The target was HmuV, the ATP-binding protein of a bacterial hemin importer: MLKVSDLTVRYGELTVTDKVSFSLKAGQWLMLVGPNGAGKSTVVSSISGGTSYSGNISVLGRNAKSYRPNELAKLVGVLSQSHSVGYGYTVEEIVRLGRYAHSPGLFAGKSQADDDAVAEAISRTGLEPFLKQSVLTLSGGELQRTFLAQLFAQNPKILILDEPTNHLDLQYQKEVFELIRDWLKEPERAVISVVHDLSLAKAYGTQALLLHRGKTVSQGPISEVFSRENLHSAYSLDVYAWFKDMYGQWQ

The starting design was a 65-residue minibinder: MTKEEVAYKMGVVEYWVRTKQYYFLREFIKDDVTDEQQAEVMRLAAEGKDEEAMEIARRAYEAQL

A model of the two together, with the target as the first chain:
Amino acid sequence: MLKVSDLTVRYGELTVTDKVSFSLKAGQWLMLVGPNGAGKSTVVSSISGGTSYSGNISVLGRNAKSYRPNELAKLVGVLSQSHSVGYGYTVEEIVRLGRYAHSPGLFAGKSQADDDAVAEAISRTGLEPFLKQSVLTLSGGELQRTFLAQLFAQNPKILILDEPTNHLDLQYQKEVFELIRDWLKEPERAVISVVHDLSLAKAYGTQALLLHRGKTVSQGPISEVFSRENLHSAYSLDVYAWFKDMYGQWQ
Amino acid sequence: MTKEEVAYKMGVVEYWVRTKQYYFLREFIKDDVTDEQQAEVMRLAAEGKDEEAMEIARRAYEAQL
């Protein structure tokens, strides 16, 4: 569904991503991991069309640069790690923004198909009680569900999620990951997530890409990528010993 | 364009910039700003200069009041 080959990004003399390669197949959830500054957000930005890059990105077998913007917006949905809403939209209004790819301009979100997609996204995320409520009054968990519902209403083939559980209470982190897992159960879908919590990545991911200083440390099945040696090389920490000590605090 | 309409449109622009939905951002502003303004908004947003990108769009919308 997605193939990235020798992805390289420079800002002036600084190479922030250096020949990163990976693929994403239907049914896969690829966990993009590594310490801060490893190039994770640059990979996301390159796929989403925000950053100039060398190398090749193919979406559904076609070069990403050959798509018109609205064509690619129907295939790839992106949720960034930080976002705010300064205007008092209702939950329904935010979710309906996801339909913009399907009905751009003055007619955005007004068809029966758009109504159906919005209703399904609301139902999938359990947002019916909040439909007419201003997003400014939502809890962090409810707001995050609203942003996911917007992506579900967009109905892409590939989700790219930049720290989708960042700053959420533990109960909402689980709920968000379960929603994404359920979404991924349908055919011809795939997910890439930038995830800081390695335990969540190991629990929910099928594939991983471990980056350090803009370069690939390891890529493949998550069990192979999350070896003690690989994690030590990226984090300068014996992650397994650390988690064993942390789990011991609960014994 | 009314002050309320400008506020609404800037809220949408902010949402697209902060969620890095560059496809939507580009299409949303294309008929509201000049080609030069659009290119500058997209460049600043891609560089992570969110506030500067939104300021270009804000000035373009406010000029239509």

The site combined a largely nonpolar helical patch (target I94, L97, Y100 and F147) with loops around G49 and from S80 to Y89. The binder's first helix lay across the patch and the S80–Y89 stretch, and the loop after it met the target strand at V78. Its second helix reached from target S48 past P69 and A73 to Y100, while its third touched target G50.

All structures and outcomes were computed, not measured, with each mutation judged by how its predicted interface ranked. Each round began from the best design so far, called the parent.

## Round 1: Y15→F

With Y15→F, in the binder's first helix, the design ranked level with the parent. Phenylalanine kept the tyrosine's contacts with target V85, I94, L97, F147 and Q150, but could not hydrogen-bond to Q150. The hydroxyl therefore seemed to add little in this mostly nonpolar pocket. The parent was retained.

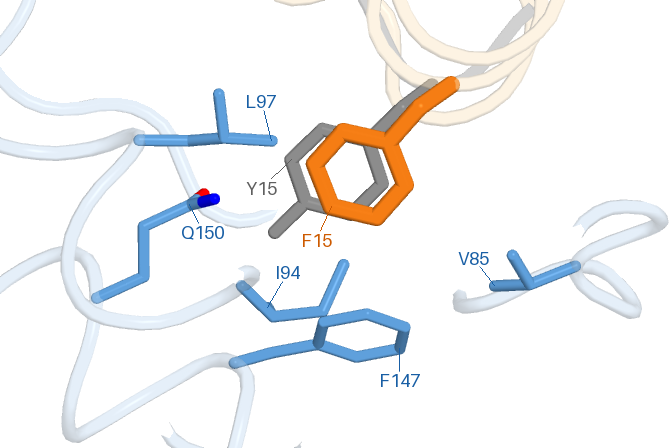
Y15→F, with the old side chain in gray, the new one in orange, and target V85, I94, L97, F147 and Q150 in blue. Throughout, dashed lines are the polar contacts of just the one model drawn; the text counts only contacts that most of the models share.

## Round 2: Y23→D

The second-helix mutation Y23→D ranked lower and was dropped. Tyrosine had hydrogen-bonded to the backbone of target I47 and S48 and rested against S48, G49, L72 and A73. The aspartate could not be placed reliably, so the cause was uncertain, although a charged group might be costly to bury beside leucine and alanine.

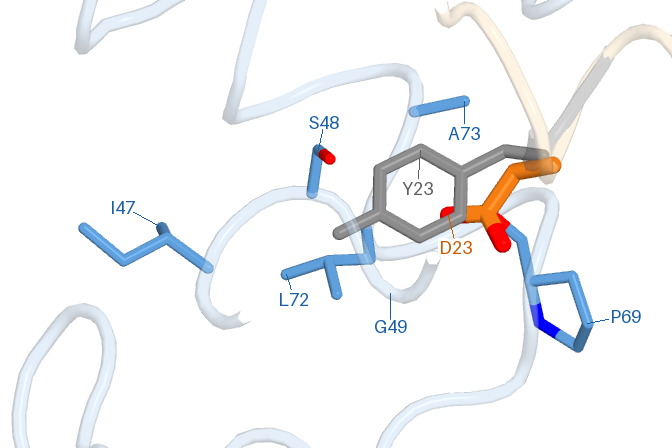
Y23→D, laid onto the parent's pose, beside target I47, S48, G49, P69, L72 and A73.

## Round 3: A7→M

A7→M, in the first helix, left the ranking essentially unchanged. Alanine had only grazed target Y87, and the longer methionine found no lasting partner. Elsewhere, binder Y23 gained contact with target V76, while binder Y8 and V12 lost interactions with Y89 and L97, respectively. The extra bulk offered no evident benefit and was not kept.

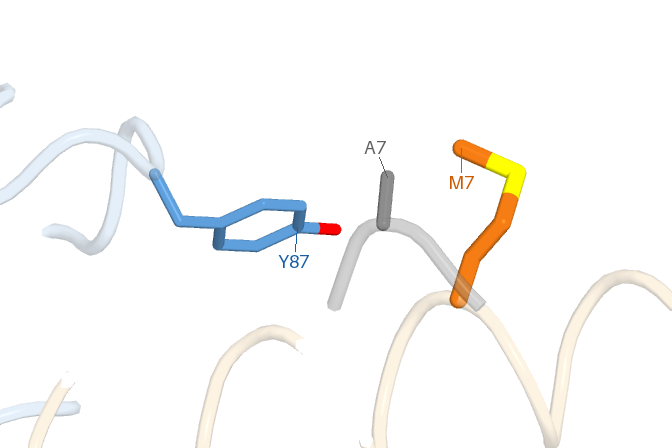
A7→M beside target Y87.

## Round 4: Y22→R

The variant carrying Y22→R, in the second helix, ranked about the same as the parent, which stayed in place. The tyrosine had lain against target G50, whereas arginine scarcely reached it. Neighboring binder Y23 traded interactions with target I47 and S48 for contacts with P69 and N70, which may have offset the loss.

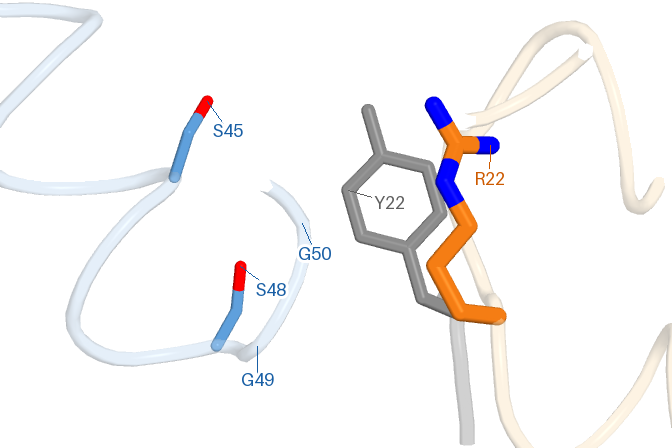
Y22→R near target S45, S48, G49 and G50.

## Round 5: G11→Y

Introducing G11→Y into the first helix lowered the rank. Glycine had sat just within reach of target Y87 and Y89, and the prediction gave no dependable position for its replacement. A large ring may not have fitted where the helix passed the target loop, but no contacts could confirm this. Glycine stayed.

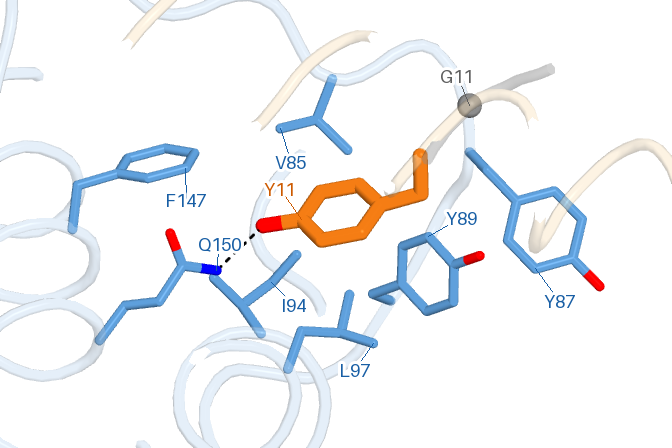
G11→Y with target V85, Y87, Y89 and nearby helical residues.

## Round 6: K20→H

K20→H, in the loop between the first two helices, ranked neither higher nor lower and was not adopted. Both lysine and histidine leaned on target S80, suggesting that this contact did not depend on a long, positively charged side chain.

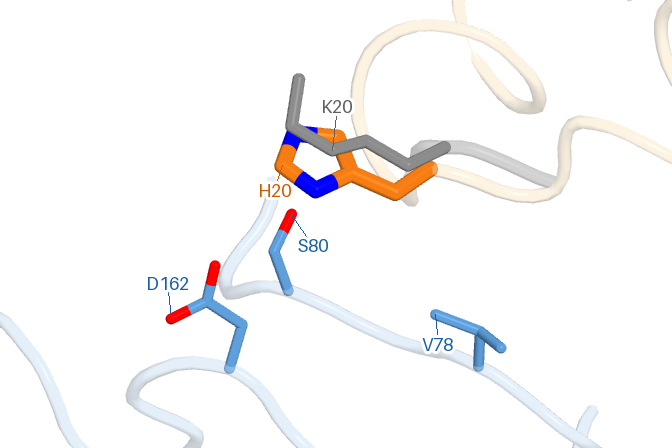
K20→H beside target V78, S80 and D162.

## Round 7: Y8→R

The first-helix mutation Y8→R ranked higher. Arginine gave up the tyrosine's packing against target Y89, preserved the backbone hydrogen bond to that residue, and formed a salt bridge with target E93. Pairing a long, positive side chain with an acidic neighbor plausibly outweighed both the lost ring contact and the loss of packing between binder R18 and target S84. This variant became the parent.

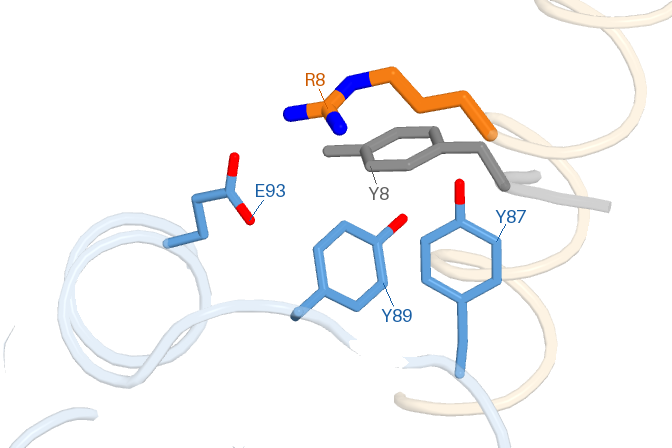
Y8→R with target Y87, Y89 and E93.

## Round 8: Y15→M

With Y15→M, the design ranked far higher. Methionine retained the nonpolar contacts with target V85, I94, L97 and F147 and no longer engaged Q150. Along the same helix, binder E4 gained a hydrogen bond and packing with target Y87, and E14 settled against S84. Some interactions disappeared, including hydrogen bonds from binder T19 to target S80 and from Q21 to Q150.

Since phenylalanine had made no difference in round 1, removing the hydroxyl was unlikely to explain the gain. More probably, a slender, flexible side chain fitted the pocket better than a rigid ring and let the helix seat differently. M15 joined R8 in the parent.

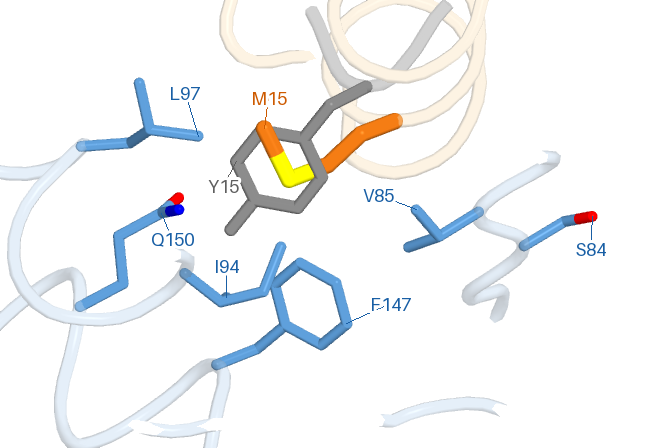
Y15→M among target S84, V85, I94, L97, F147 and Q150.

## Round 9: R26→M

R26→M, in the second helix, ranked below the parent. Arginine had touched target P69 and hydrogen-bonded to the backbone of G49. Methionine lay against both residues but had no donor for a backbone carbonyl. Loss of that bond was a likely cause, though contacts also shifted elsewhere, with binder M15 leaving target V85. Arginine was kept.

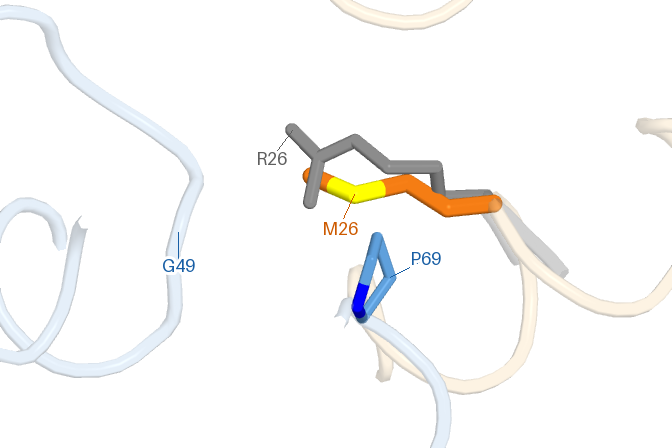
R26→M beside target G49 and P69.

## Round 10: F28→Y

A lower rank followed F28→Y, also in the second helix, and the mutation was discarded. Phenylalanine had contacted target Y100 and L106, but tyrosine held only Y100. Its hydroxyl may have been poorly suited to the nonpolar surroundings of the leucine. In the first helix, binder R8 and V12 gained interactions with target Y89, while M15 again lost V85.

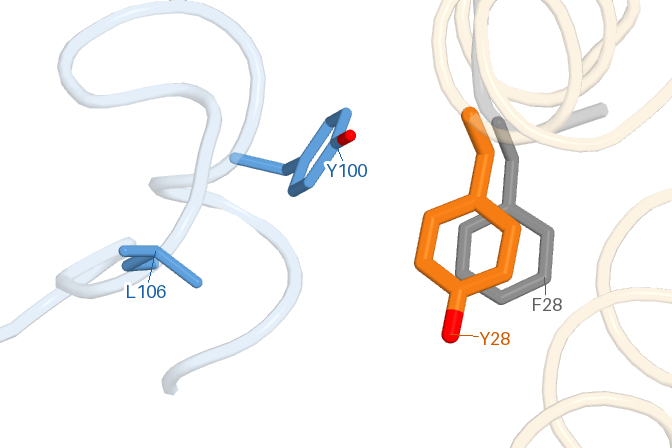
F28→Y with target Y100 and L106.

## Round 11: E14→D

Shortening a first-helix side chain through E14→D moved the design down the ranking. Glutamate had both touched and hydrogen-bonded to target S84, as well as bonding to the backbone of G86. Aspartate preserved only the G86 bond. Because the charge was unchanged, the difference probably lay in reach. The parent kept E14.

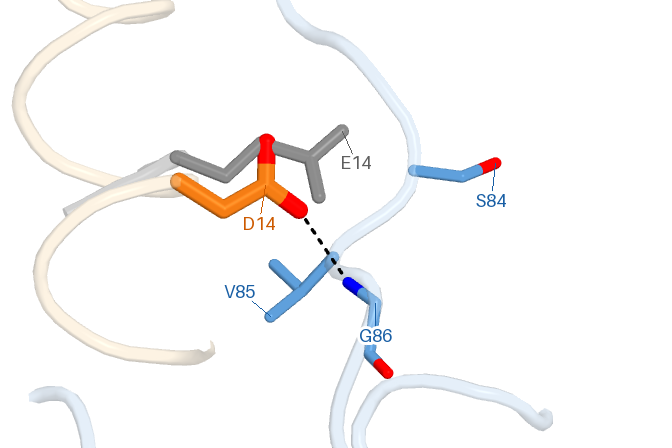
E14→D beside target S84, V85 and G86.

## Round 12: W16→F, R26→K and Q38→L

Together, W16→F, R26→K and Q38→L, one in each helix, ranked far lower. Tryptophan had rested against target L97 and Y100 and hydrogen-bonded to Q150, whereas the smaller phenylalanine, lacking the ring NH, made no persistent contact. Lysine lost the arginine's bond to target G49 and only brushed P69. Position 38 had no stable target contact before or after. Binder Q21 also lost its hold on target V78.

The losses at positions 16 and 26 were the likeliest causes, but this round could not separate the mutations. None was carried forward.

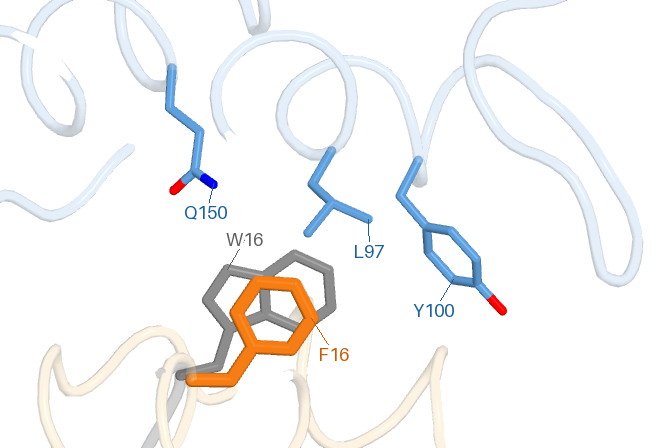
W16→F with target L97, Y100 and Q150.

## Round 13: R26→E

The charge reversal R26→E ranked far below the parent and was rejected. Glutamate still touched target P69 but lost the bond to the G49 backbone. Hydrogen bonds from binder R18 to target S80 and from Q21 to Q154 went as well. Like methionine, glutamate offered no donor, and a negative charge near a backbone carbonyl could explain why it fell further.

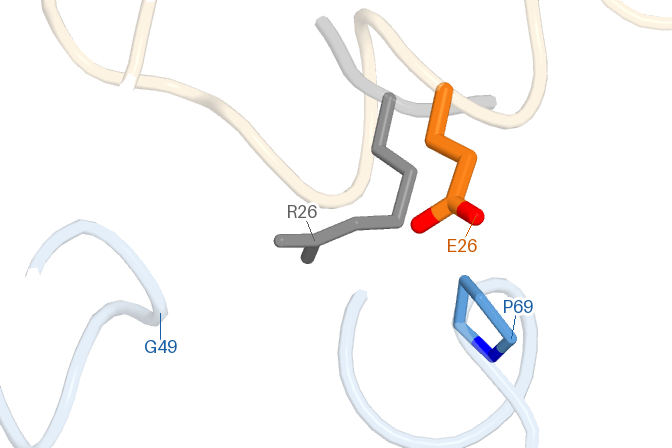
R26→E beside target G49 and P69.

## Round 14: Y23→N, F24→L and M42→I

Combining Y23→N and F24→L in the second helix with M42→I in the third raised the rank. Asparagine hydrogen-bonded to the backbone of target S48, replacing the tyrosine's bonds to I47 and G49. It kept L72 and A73 and added P69, but gave up packing against S48, G49 and V76. Leucine retained target A73 while losing the phenylalanine's contacts with G98, A101 and Q154. Isoleucine sat against target G50, which methionine had only skimmed.

Smaller side chains may have let the second helix settle more comfortably, as binder Y22 now met target S48 and E27 met Y100. No single mutation could be credited. The contrast with aspartate in round 2 hinted that position 23 tolerated a neutral amide better than a charge, although the backgrounds differed. All three mutations entered the parent.

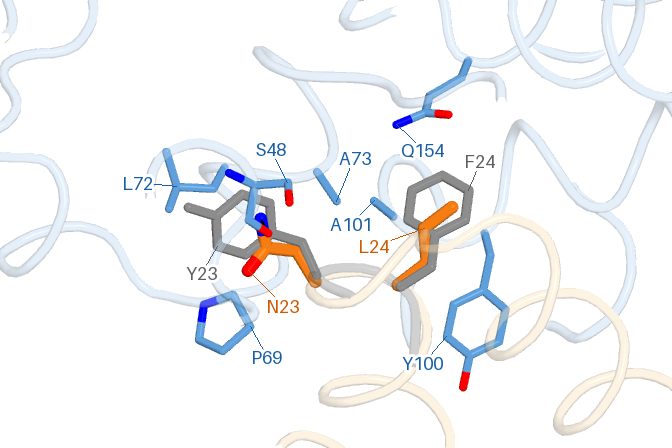
Y23→N and F24→L among target S48, P69, L72, A73, Y100, A101 and Q154.

## Round 15: R26→K

On its own, R26→K ranked on a par with the parent, so arginine remained. This time lysine reproduced both the hydrogen bond to the target G49 backbone and the contact with P69. Either positively charged donor appeared to serve. That pointed toward W16→F as the main liability in round 12, without proving it, since the parent had changed.

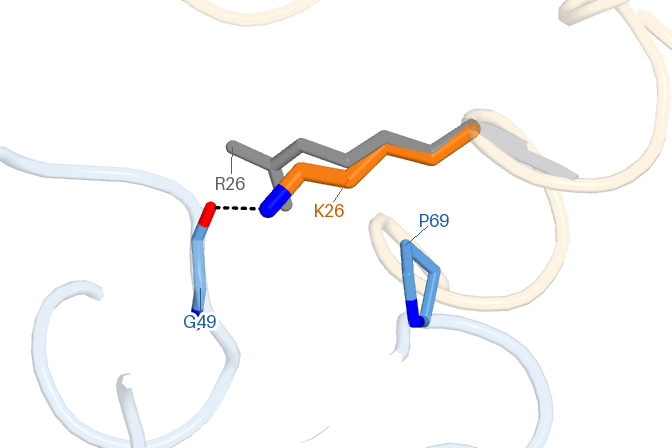
R26→K beside target G49 and P69.

## The resulting design

The best design came from round 14 and ranked far higher than the start, with a confidently predicted interface. It carried Y8→R, Y15→M, Y23→N, F24→L and M42→I: MTKEEVARKMGVVEMWVRTKQYNLLREFIKDDVTDEQQAEVIRLAAEGKDEEAMEIARRAYEAQL

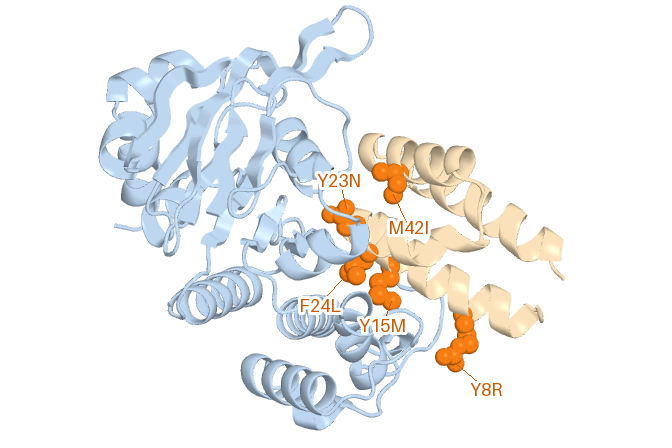
The whole final complex, with the target in pale blue, the binder in pale orange, and side chains that differ from the start as orange spheres.

## What the target asked of a binder

Along the binder's first helix, the predictions favored flexible, nonpolar methionine over an aromatic ring at position 15, facing target I94, L97 and F147. They preferred glutamate at 14, long enough to span target S84 and G86, and arginine at 8. That arginine first paired with target E93 but lay against Y87 and F107 in the final model, so the salt bridge may not have been its whole contribution. Tryptophan at 16, bridging target L97, Y100 and Q150, appeared worth keeping, though it was never varied alone.

In the second helix, the predictions favored a positively charged donor at 26 for the target G49 backbone, and phenylalanine at 28 against target Y100. Asparagine at 23, leucine at 24 and third-helix isoleucine at 42 were supported as a set. Positions 7, 20 and 22 were indifferent to the one replacement tried at each. The choices to avoid, by these predictions, were a bulky ring at 11, a shorter acid at 14, a negative charge at 23 or 26, a side chain with no donor at 26, and an added hydroxyl at 28.